Antibody Fv variants against an actinomycete immunity protein

The surface this antibody covers is a patch of beta strands, with neighbouring helices and loops, on immunity protein 51 of a polymorphic toxin system from Actinomycetes. All structures and binding outcomes here are computed predictions, not laboratory measurements.

Target sequence: MSYTLAFWSGGVDLDPADTYRRFGDTGAVDGVEPVDRQLVVQSFAERLPGWTWGGQFLTPPGVDPENGSPVFDVHLGEQLVEFVGYGMTGSAANAVIDAMRALGFRLYDPQTGERFE

Starting antibody: VH: QVQLVESGGGVVQPGRSLRLSCAASGFTFSNVPMHWVRQAPGKGLEWVAVIAPNPDKKYSVDSVKGRFTISRDNSKNTLFLQMNSLRAEDTAVYYCAKEALDPLAGDSLDVWGQGTTVTVSS VL: QSVLTQPPSVSAAPGQKVTISCSGSSSNGEYDYISWYQQLPGTAPKLLIYDDGQRPSGIPDRFSGSKSGTSTTLGITGLQTGDEADYYCGTRDRKLHSYVFGGGTKLTVL

The predicted pose of the binder on its target:
Amino acid sequence: MSYTLAFWSGGVDLDPADTYRRFGDTGAVDGVEPVDRQLVVQSFAERLPGWTWGGQFLTPPGVDPENGSPVFDVHLGEQLVEFVGYGMTGSAANAVIDAMRALGFRLYDPQTGERFE
Amino acid sequence: QVQLVESGGGVVQPGRSLRLSCAASGFTFSNVPMHWVRQAPGKGLEWVAVIAPNPDKKYSVDSVKGRFTISRDNSKNTLFLQMNSLRAEDTAVYYCAKEALDPLAGDSLDVWGQGTTVTVSS
Amino acid sequence: QSVLTQPPSVSAAPGQKVTISCSGSSSNGEYDYISWYQQLPGTAPKLLIYDDGQRPSGIPDRFSGSKSGTSTTLGITGLQTGDEADYYCGTRDRKLHSYVFGGGTKLTVL
């Protein structure tokens, strides 16, 4: 079971569901701000000590590799940062949301279609 | 030194099975996705399968679904490909490859093995 | 479905420059960054360029990558006979949870 958390900045007048669909179609959406991928990675290292990257996979501390959960498959795109959480806990999700909000990103939940402040 | 060494290739008749292994060393195997990529004689590269650090998250190309199963044993630093119901078109050199550890390079396959040859012939 | 398209072959004389293009289908929109792989005759592929233009340690700066719109280009300057190889672009398809290679480009050094 997985749960996706999507993040972008800007595009305040754009319809969120249409914007998310357009990332999938074209990869770029006018009015959405570019992502500084290096800053995202650096900020996560600072704000979430003990979380580890293995390529695109981000793992909270204390996860037994043989049990494999929770873990995030992370897309660091040009305008979209997307976390696909496997075995995601509420505390792990909130940690990701808080770190991304500190960078000025707003959450979009593709499962519900809800865009958050 | 990072190394990937494939084994288990051979000559088999159609409909038979083979199991490929890839021994990994020099990096934290359990933290990275691993891939199988094949190359038929005189042809280009074809991606076959990937397995995430979480072994339950695995995917394969449609032409092998239901026949091939990728797996990993993180305690032994070993990647596997179980190949069932082999067909002539599965004849290829099979490479294992790892994704880069750096998240900014995480879409790349930065280390490859030397390959193991599978020949499916009557 | 994602498709990466490359020219089947390119050629140039030693010391010259070549470029190899790689273009994806815009209708699939899943490509973020392209990697390039070199396969010398009889050998395994090796990573040459990642993240559209970054070089792994040990790859000389005469190899370069660039992106323009939906197309990515591998450039090789100061061409050497040892550069004669097959070159593949590749990218992750996040929608299908897969990896995709272009059809490959054979570089001949005349």
């Amino acid at each position: 079971m997985s749960y996706t958390l999507a993040f972008w900045s800007g595009g305040v007048d754009l319809d969120p569901a249409d914007t998310y669909r357009r990332f999938g179609d074209t990869g770029a959406v006018d009015g959405v701000e570019p992502v500084d991928r290096q800053l995202v990675v650096q900020s996560f290292a600072e704000r979430l000590p003990g979380w580890t990257w293995g390529g695109q996979f981000l793992t909270p501390p204390g996860v037994d590799p043989e049990n494999g959960s929770p873990v995030f498959d992370v897309h660091l795109g040009e305008q979209l940062v997307e976390f696909v959480g496997y075995g995601m806990t509420g505390s792990a999700a909130n940690a990701v949301i808080d770190a991304m909000r500190a960078l000025g990103f707003r959450l979009y939940d593709p499962q519900t279609g809800e865009r958050f402040e | 030194q990072v190394q990937l060494v494939e084994s288990g290739g051979g000559v088999v008749q159609p409909g038979r099975s083979l199991r490929l292994s890839c021994a990994a060393s020099g990096f934290t195997f359990s933290n990275v996705p691993m891939h199988w990529v094949r190359q038929a004689p005189g042809k280009g590269l074809e991606w076959v399968a990937v397995i995430a650090p979480n072994p339950d998250k695995k995917y394969s190309v449609d032409s092998v679904k239901g026949r091939f199963t990728i797996s990993r044993d993180n305690s032994k630093n070993t990647l596997f490909l179980q190949m069932n119901s082999l067909r002539a078109e599965d004849t290829a050199v099979y490479y294992c490859a790892k994704e880069a550890l750096d998240p900014l390079a995480g879409d790349s396959l930065d280390v490859w093995g030397q390959g193991t040859t599978v020949t499916v012939s009557s | 479905q994602s498709v990466l398209t490359q020219p089947p072959s390119v050629s140039a004389a030693p010391g010259q420059k070549v470029t190899i293009s790689c273009s994806g289908s815009s209708s699939n929109g899943e490509y973020d960054y392209i990697s390039w792989y070199q396969q010398l005759p009889g050998t395994a592929p090796k990573l040459l360029i990642y993240d559209d233009g970054q070089r792994p340690s040990g790859i000389p700066d005469r190899f370069s990558g660039s992106k323009s719109g939906t197309s990515t280009t591998l450039g090789i300057t100061g061409l050497q006979t040892g550069d004669e190889a097959d070159y593949y672009c590749g990218t992750r398809d996040r929608k299908l949870h897969s990896y995709v290679f272009g059809g490959g480009t054979k570089l001949t050094v005349l």

The prefixes H: and L: mark the antibody's heavy and light chains, and residues without a prefix belong to the target. Numbering is sequential along each chain. Each design is built on and compared with the incumbent, the best design so far.

1. Q: Is it true that L:R94D would leave binding unaffected? A: No, predicted binding drops sharply. In CDR-L3, L:Arg94 forms a salt bridge with Asp73, hydrogen-bonds to the Val74 backbone and lies against His75. With aspartate, the antibody cannot be placed reliably, plausibly because a short acid now faces another acid.

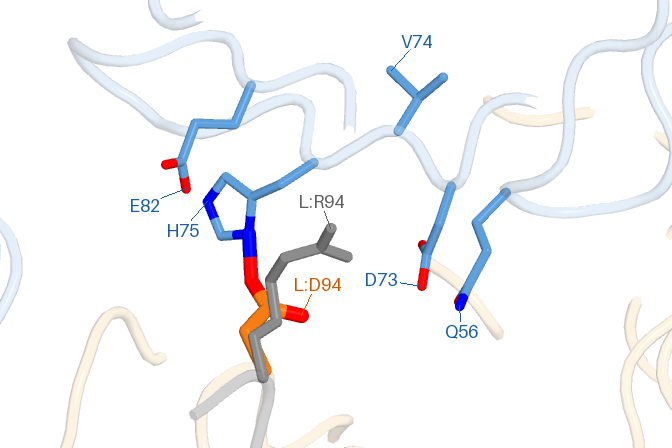
L:R94D near Asp73, Val74 and His75, with the old side chain gray, the new one orange and target residues blue. Throughout, dashed lines are the polar contacts of just the one model drawn; the text follows the consensus of the predictions, so the two can differ.

2. Q: Is H:L104N an improvement or a regression? A: A large predicted regression. H:Leu104 in CDR-H3 rests on the helical residues Arg37, Gln38 and Val41. Asparagine leaves the binding position uncertain, suggesting that a small polar amide cannot replace leucine's nonpolar packing.

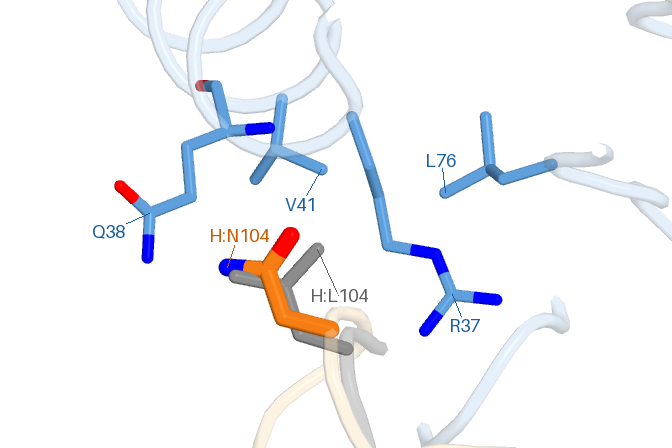
H:L104N beside Arg37, Gln38 and Val41.

3. Q: What is the net effect of H:L101E? A: A gain in predicted binding, making this design the incumbent. Leucine and glutamate at this CDR-H3 position make the same backbone-to-backbone hydrogen bond with Gly55. Elsewhere H:Ser30 gains contact with Pro65, but the contacts do not clearly explain the improvement.

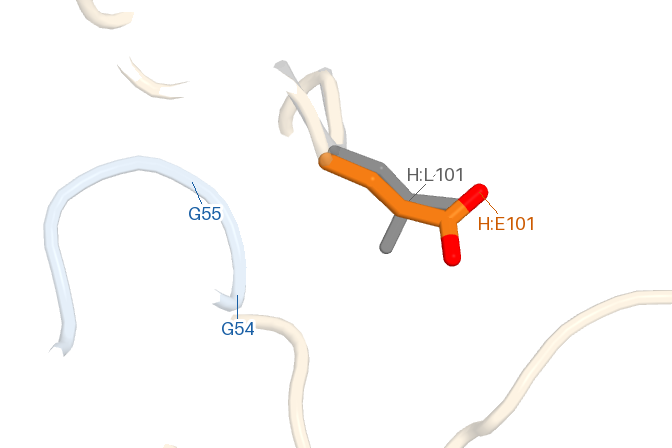
H:L101E beside Gly54 and Gly55.

4. Q: After L:E30N and L:R94S, does the antibody bind more or less avidly? A: Less avidly, the model predicts. In CDR-L1, position 30 trades a faint contact with Phe23 for a backbone hydrogen bond to His75. L:Ser94 still touches His75 but lacks the hydrogen bonds that the incumbent's arginine makes to Gln56 and His75. That loss is a likely cause, though this design cannot separate the mutations.

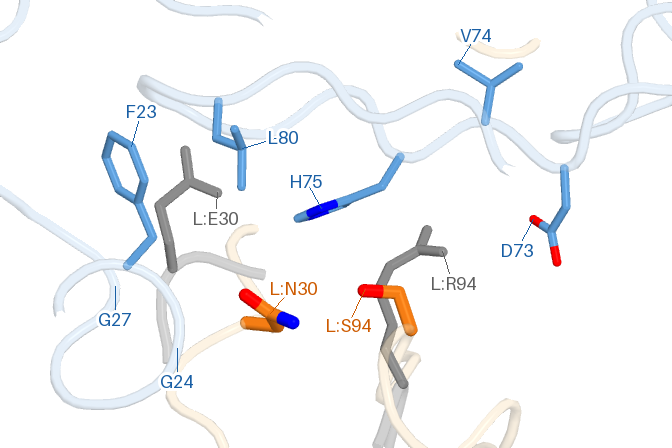
L:E30N and L:R94S with Phe23, Asp73 and His75.

5. Q: Would H:P103N with L:S27T leave binding unaffected? A: No, computed binding falls steeply, and no dependable complex emerges. H:Pro103 in CDR-H3 sits against Val41 and Trp53, whereas L:Ser27 in CDR-L1 has no consistent target contact. Putting an amide against that hydrophobic pair is the likelier problem, although neither mutation is tested alone.

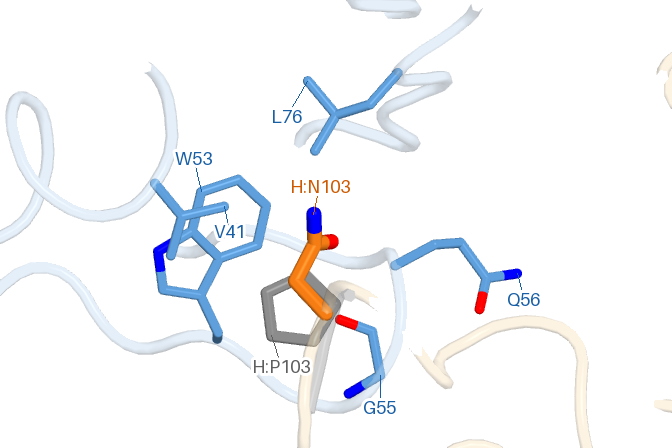
H:P103N facing Val41 and Trp53.

6. Q: Is H:P103T an improvement or a regression over the incumbent? A: A severe predicted regression. Replacing only the proline that meets Val41 and Trp53 is enough to leave the antibody without a reliable placement. The ring probably supplies both a compact nonpolar surface and a restraint on the loop's shape.

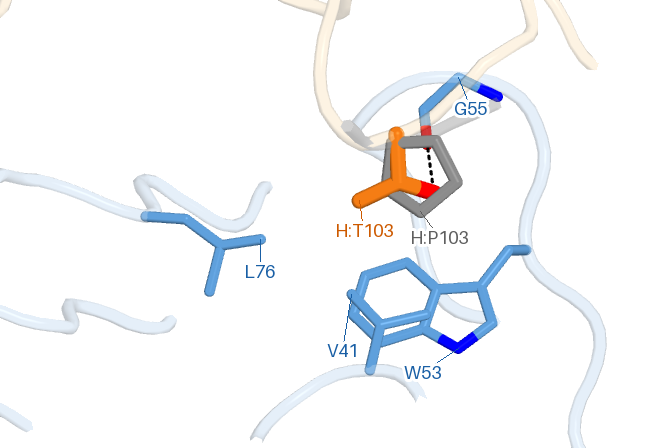
H:P103T near Val41, Trp53 and Leu76.

7. Q: What is the net effect of H:P33N? A: Essentially none on predicted binding, so the incumbent stays. Asparagine lies against Phe57, as this CDR-H1 proline does. Unlike at H:103, the proline ring itself seems dispensable.

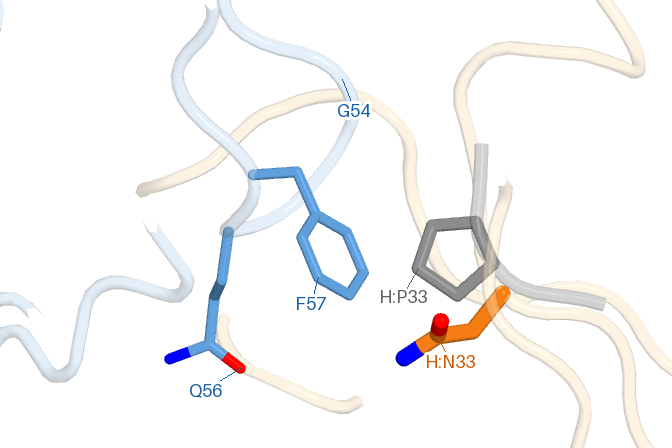
H:P33N next to Gly54 and Phe57.

8. Q: After H:E101R and L:R92H, is binding tighter or weaker? A: Much weaker in the model, with no trustworthy arrangement of the complex. H:Glu101 bonds to Gly55 through its backbone, while L:Arg92 in CDR-L3 hydrogen-bonds to Gln56 and forms a salt bridge with Asp73. Histidine, shorter and mostly neutral, is unlikely to sustain that bridge, but the charge reversal at H:101 may also contribute.

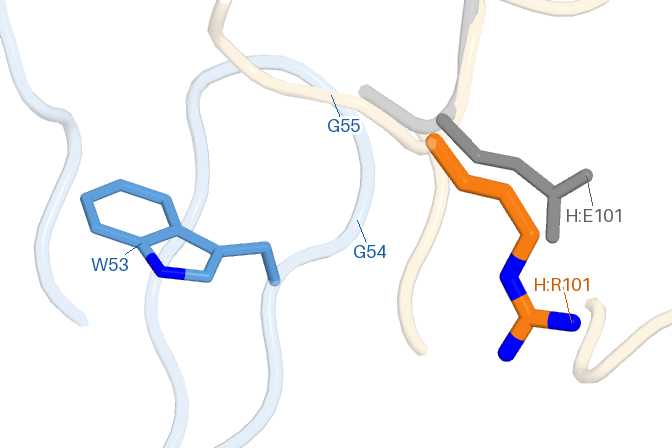
H:E101R alongside Trp53, Gly54 and Gly55.

9. Q: Is it true that L:E30D would leave binding unaffected? A: Yes, predicted binding is about the same, and the mutation is not kept. Glutamate only grazes Phe23, while aspartate settles against Gly27. Either length of acid appears acceptable here.

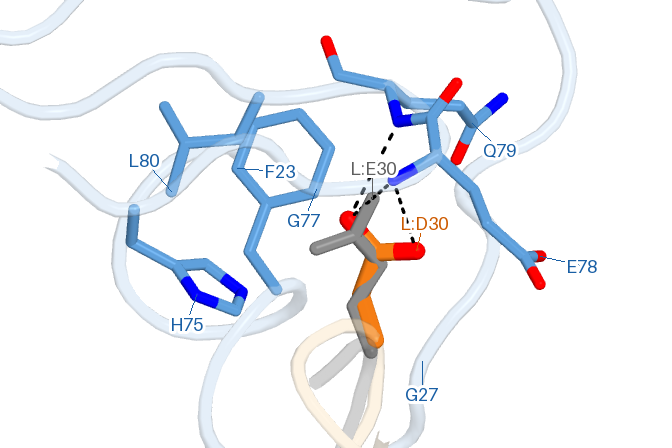
L:E30D among Phe23, Gly27 and Leu80.

10. Q: Is L:G29S an improvement or a regression? A: Neither; it is predicted to perform on par, so glycine stays. This CDR-L1 glycine skims the stretch from Phe23 to Gly27, and serine rests on Thr26. There seems to be room for a small side chain but little reward for it.

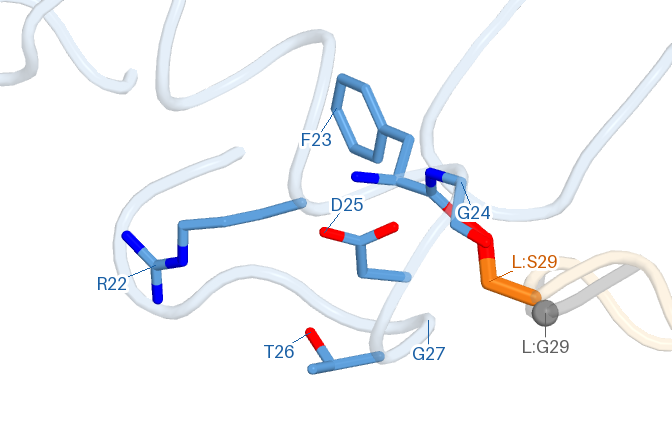
L:G29S along the stretch from Arg22 to Gly27.

11. Q: What is the net effect of H:S30F with H:P103F? A: A large loss of predicted binding. In the incumbent, H:Ser30 in CDR-H1 touches Pro65, and H:Pro103 meets Val41 and Trp53. With the phenylalanines, the model finds no convincing fit. Excess bulk or altered loop shape at H:103 would agree with the other replacements there, though H:S30F may share the blame.

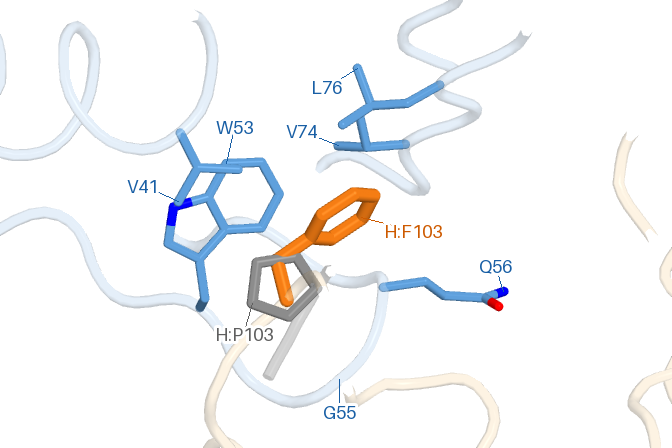
H:P103F with Val41, Trp53, Val74 and Leu76.

12. Q: After L:R94Q, does the antibody bind more or less avidly? A: Less avidly, by prediction. Glutamine keeps the packing against His75 but loses arginine's hydrogen bonds to Gln56 and His75. Together with the aspartate and serine designs, this suggests that both reach and positive charge matter near Asp73.

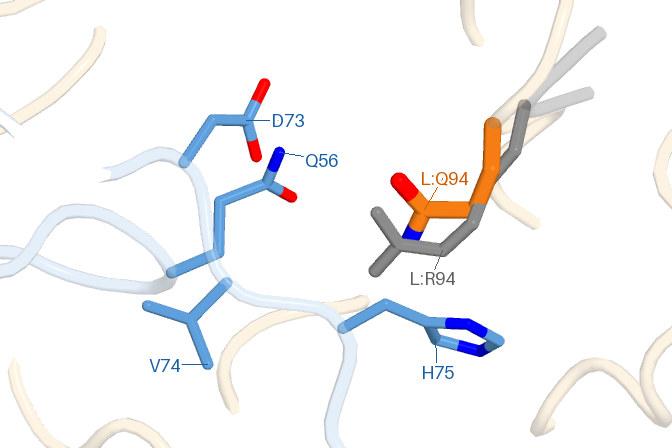
L:R94Q near Gln56, Asp73 and His75.

13. Q: Would H:S30P leave binding unaffected? A: Yes, computed binding hardly moves, and serine is retained. Proline only brushes Pro65, where serine sits more closely, and H:Asn54 loses contact with Gly68. These contacts apparently contribute little.

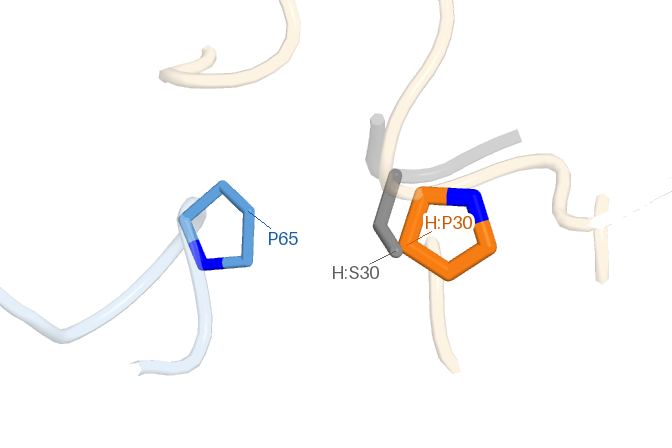
H:S30P opposite Pro65.

14. Q: Is H:L104Y an improvement or a regression? A: A large predicted regression. Tyrosine keeps the contact with Gln38 but gives up leucine's contacts with Arg37 and Val41. Since asparagine also fares badly, this helix seems to suit a medium-sized aliphatic side chain.

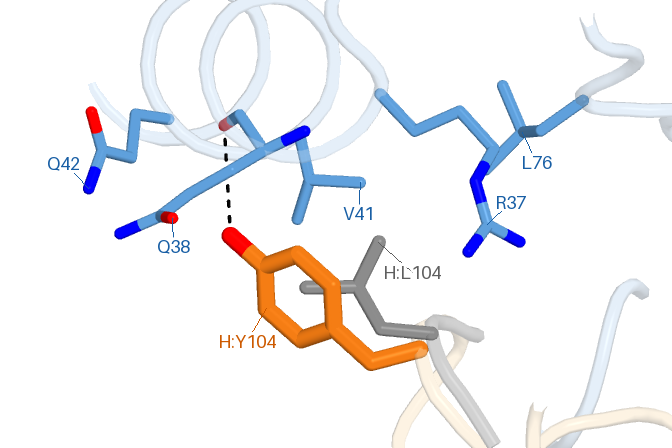
H:L104Y against Arg37, Gln38 and Val41.

15. Q: What is the net effect of H:K57L? A: A gain in predicted binding, and this design becomes the incumbent. Both lysine and leucine at this CDR-H2 position lean on Tyr86, in a target strand. Leucine plausibly offers the aromatic ring a nonpolar partner without the cost of partly burying a charge.

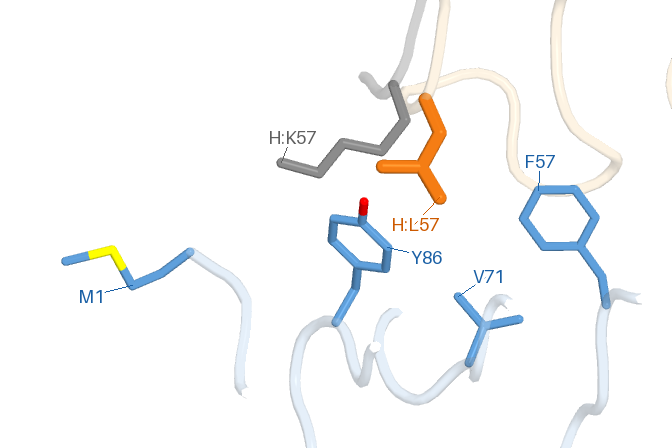
H:K57L with Phe57, Val71 and Tyr86.

16. Q: After H:L57N and L:S27T, is binding tighter or weaker? A: Weaker, the model predicts. H:Asn57 scarcely reaches Tyr86, L:Thr27 loses serine's slight contact with Gly24, and the incumbent's salt bridge between L:Arg94 and Asp73 disappears. Poorer packing on Tyr86 is a reasonable explanation, but the mutations are not separated.

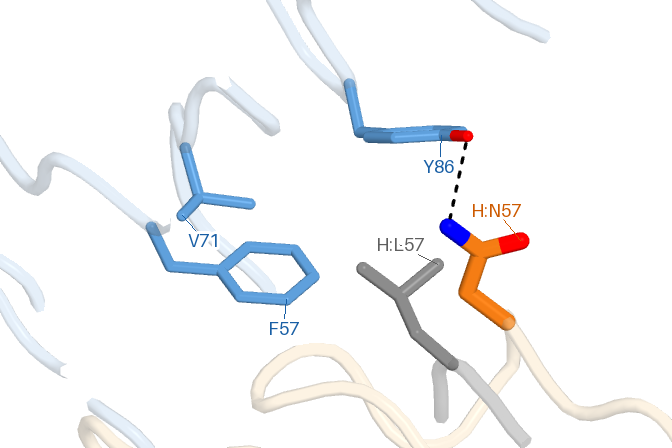
H:L57N near Val71 and Tyr86.

17. Q: Is it true that H:V32L with H:P33A would leave binding unaffected? A: No, predicted binding rises, and both CDR-H1 mutations are carried forward. H:Leu32 reaches Gly54, whereas valine has no lasting target contact, and H:Ala33 preserves proline's contact with Phe57. Elsewhere, H:Leu104 loses touch with Val41. The longer side chain at H:32 may add useful packing, but the credit belongs to the pair.

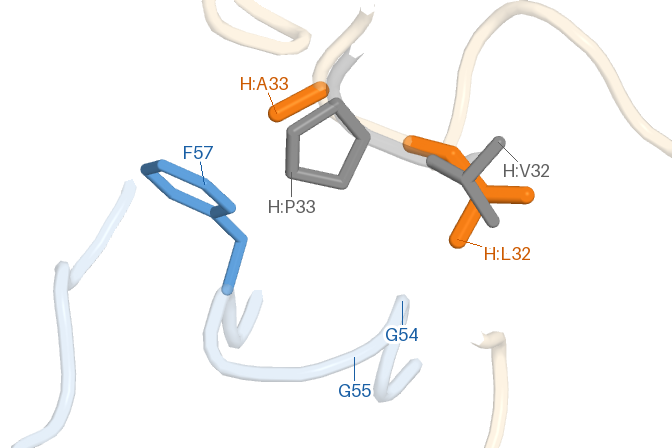
H:V32L and H:P33A beside Gly54, Gly55 and Phe57.

Design 17 is the best overall and is predicted to bind far better than the start, in a confidently modelled complex. It carries H:V32L, H:P33A, H:K57L and H:L101E, with the light chain unchanged.

Final antibody: VH: QVQLVESGGGVVQPGRSLRLSCAASGFTFSNLAMHWVRQAPGKGLEWVAVIAPNPDLKYSVDSVKGRFTISRDNSKNTLFLQMNSLRAEDTAVYYCAKEAEDPLAGDSLDVWGQGTTVTVSS VL: QSVLTQPPSVSAAPGQKVTISCSGSSSNGEYDYISWYQQLPGTAPKLLIYDDGQRPSGIPDRFSGSKSGTSTTLGITGLQTGDEADYYCGTRDRKLHSYVFGGGTKLTVL

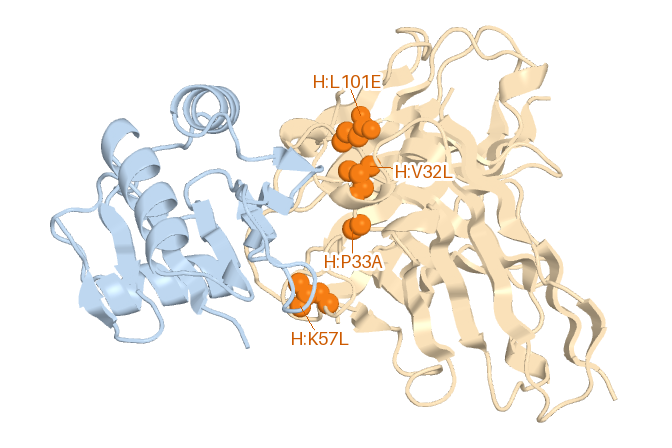
The final complex, with the target pale blue, the antibody pale orange and side chains that differ from the start as orange spheres.

For this target, the predictions favor compact nonpolar residues in CDR-H3: proline at H:103 against Val41 and Trp53, and leucine at H:104 along Arg37 and Gln38. They also favor long, positive side chains around Asp73, supplied by L:Arg94 and probably L:Arg92, which is changed only alongside another mutation. The salt bridge from L:Asp51 to Arg37 and the packing of H:Ala52 and H:Pro53 against Phe57 appear in both the starting and final complexes but are untested.

Predicted binding benefits from leucine at H:57 against Tyr86, glutamate at H:101, whose backbone pairs with Gly55, and H:Leu32 together with H:Ala33 over Gly54 and Phe57. L:29, L:30 and H:30 accept modest changes without gain. The predictions argue against replacing H:Pro103, putting a small polar or bulky aromatic residue at H:104, and removing or, above all, reversing the charge at L:94.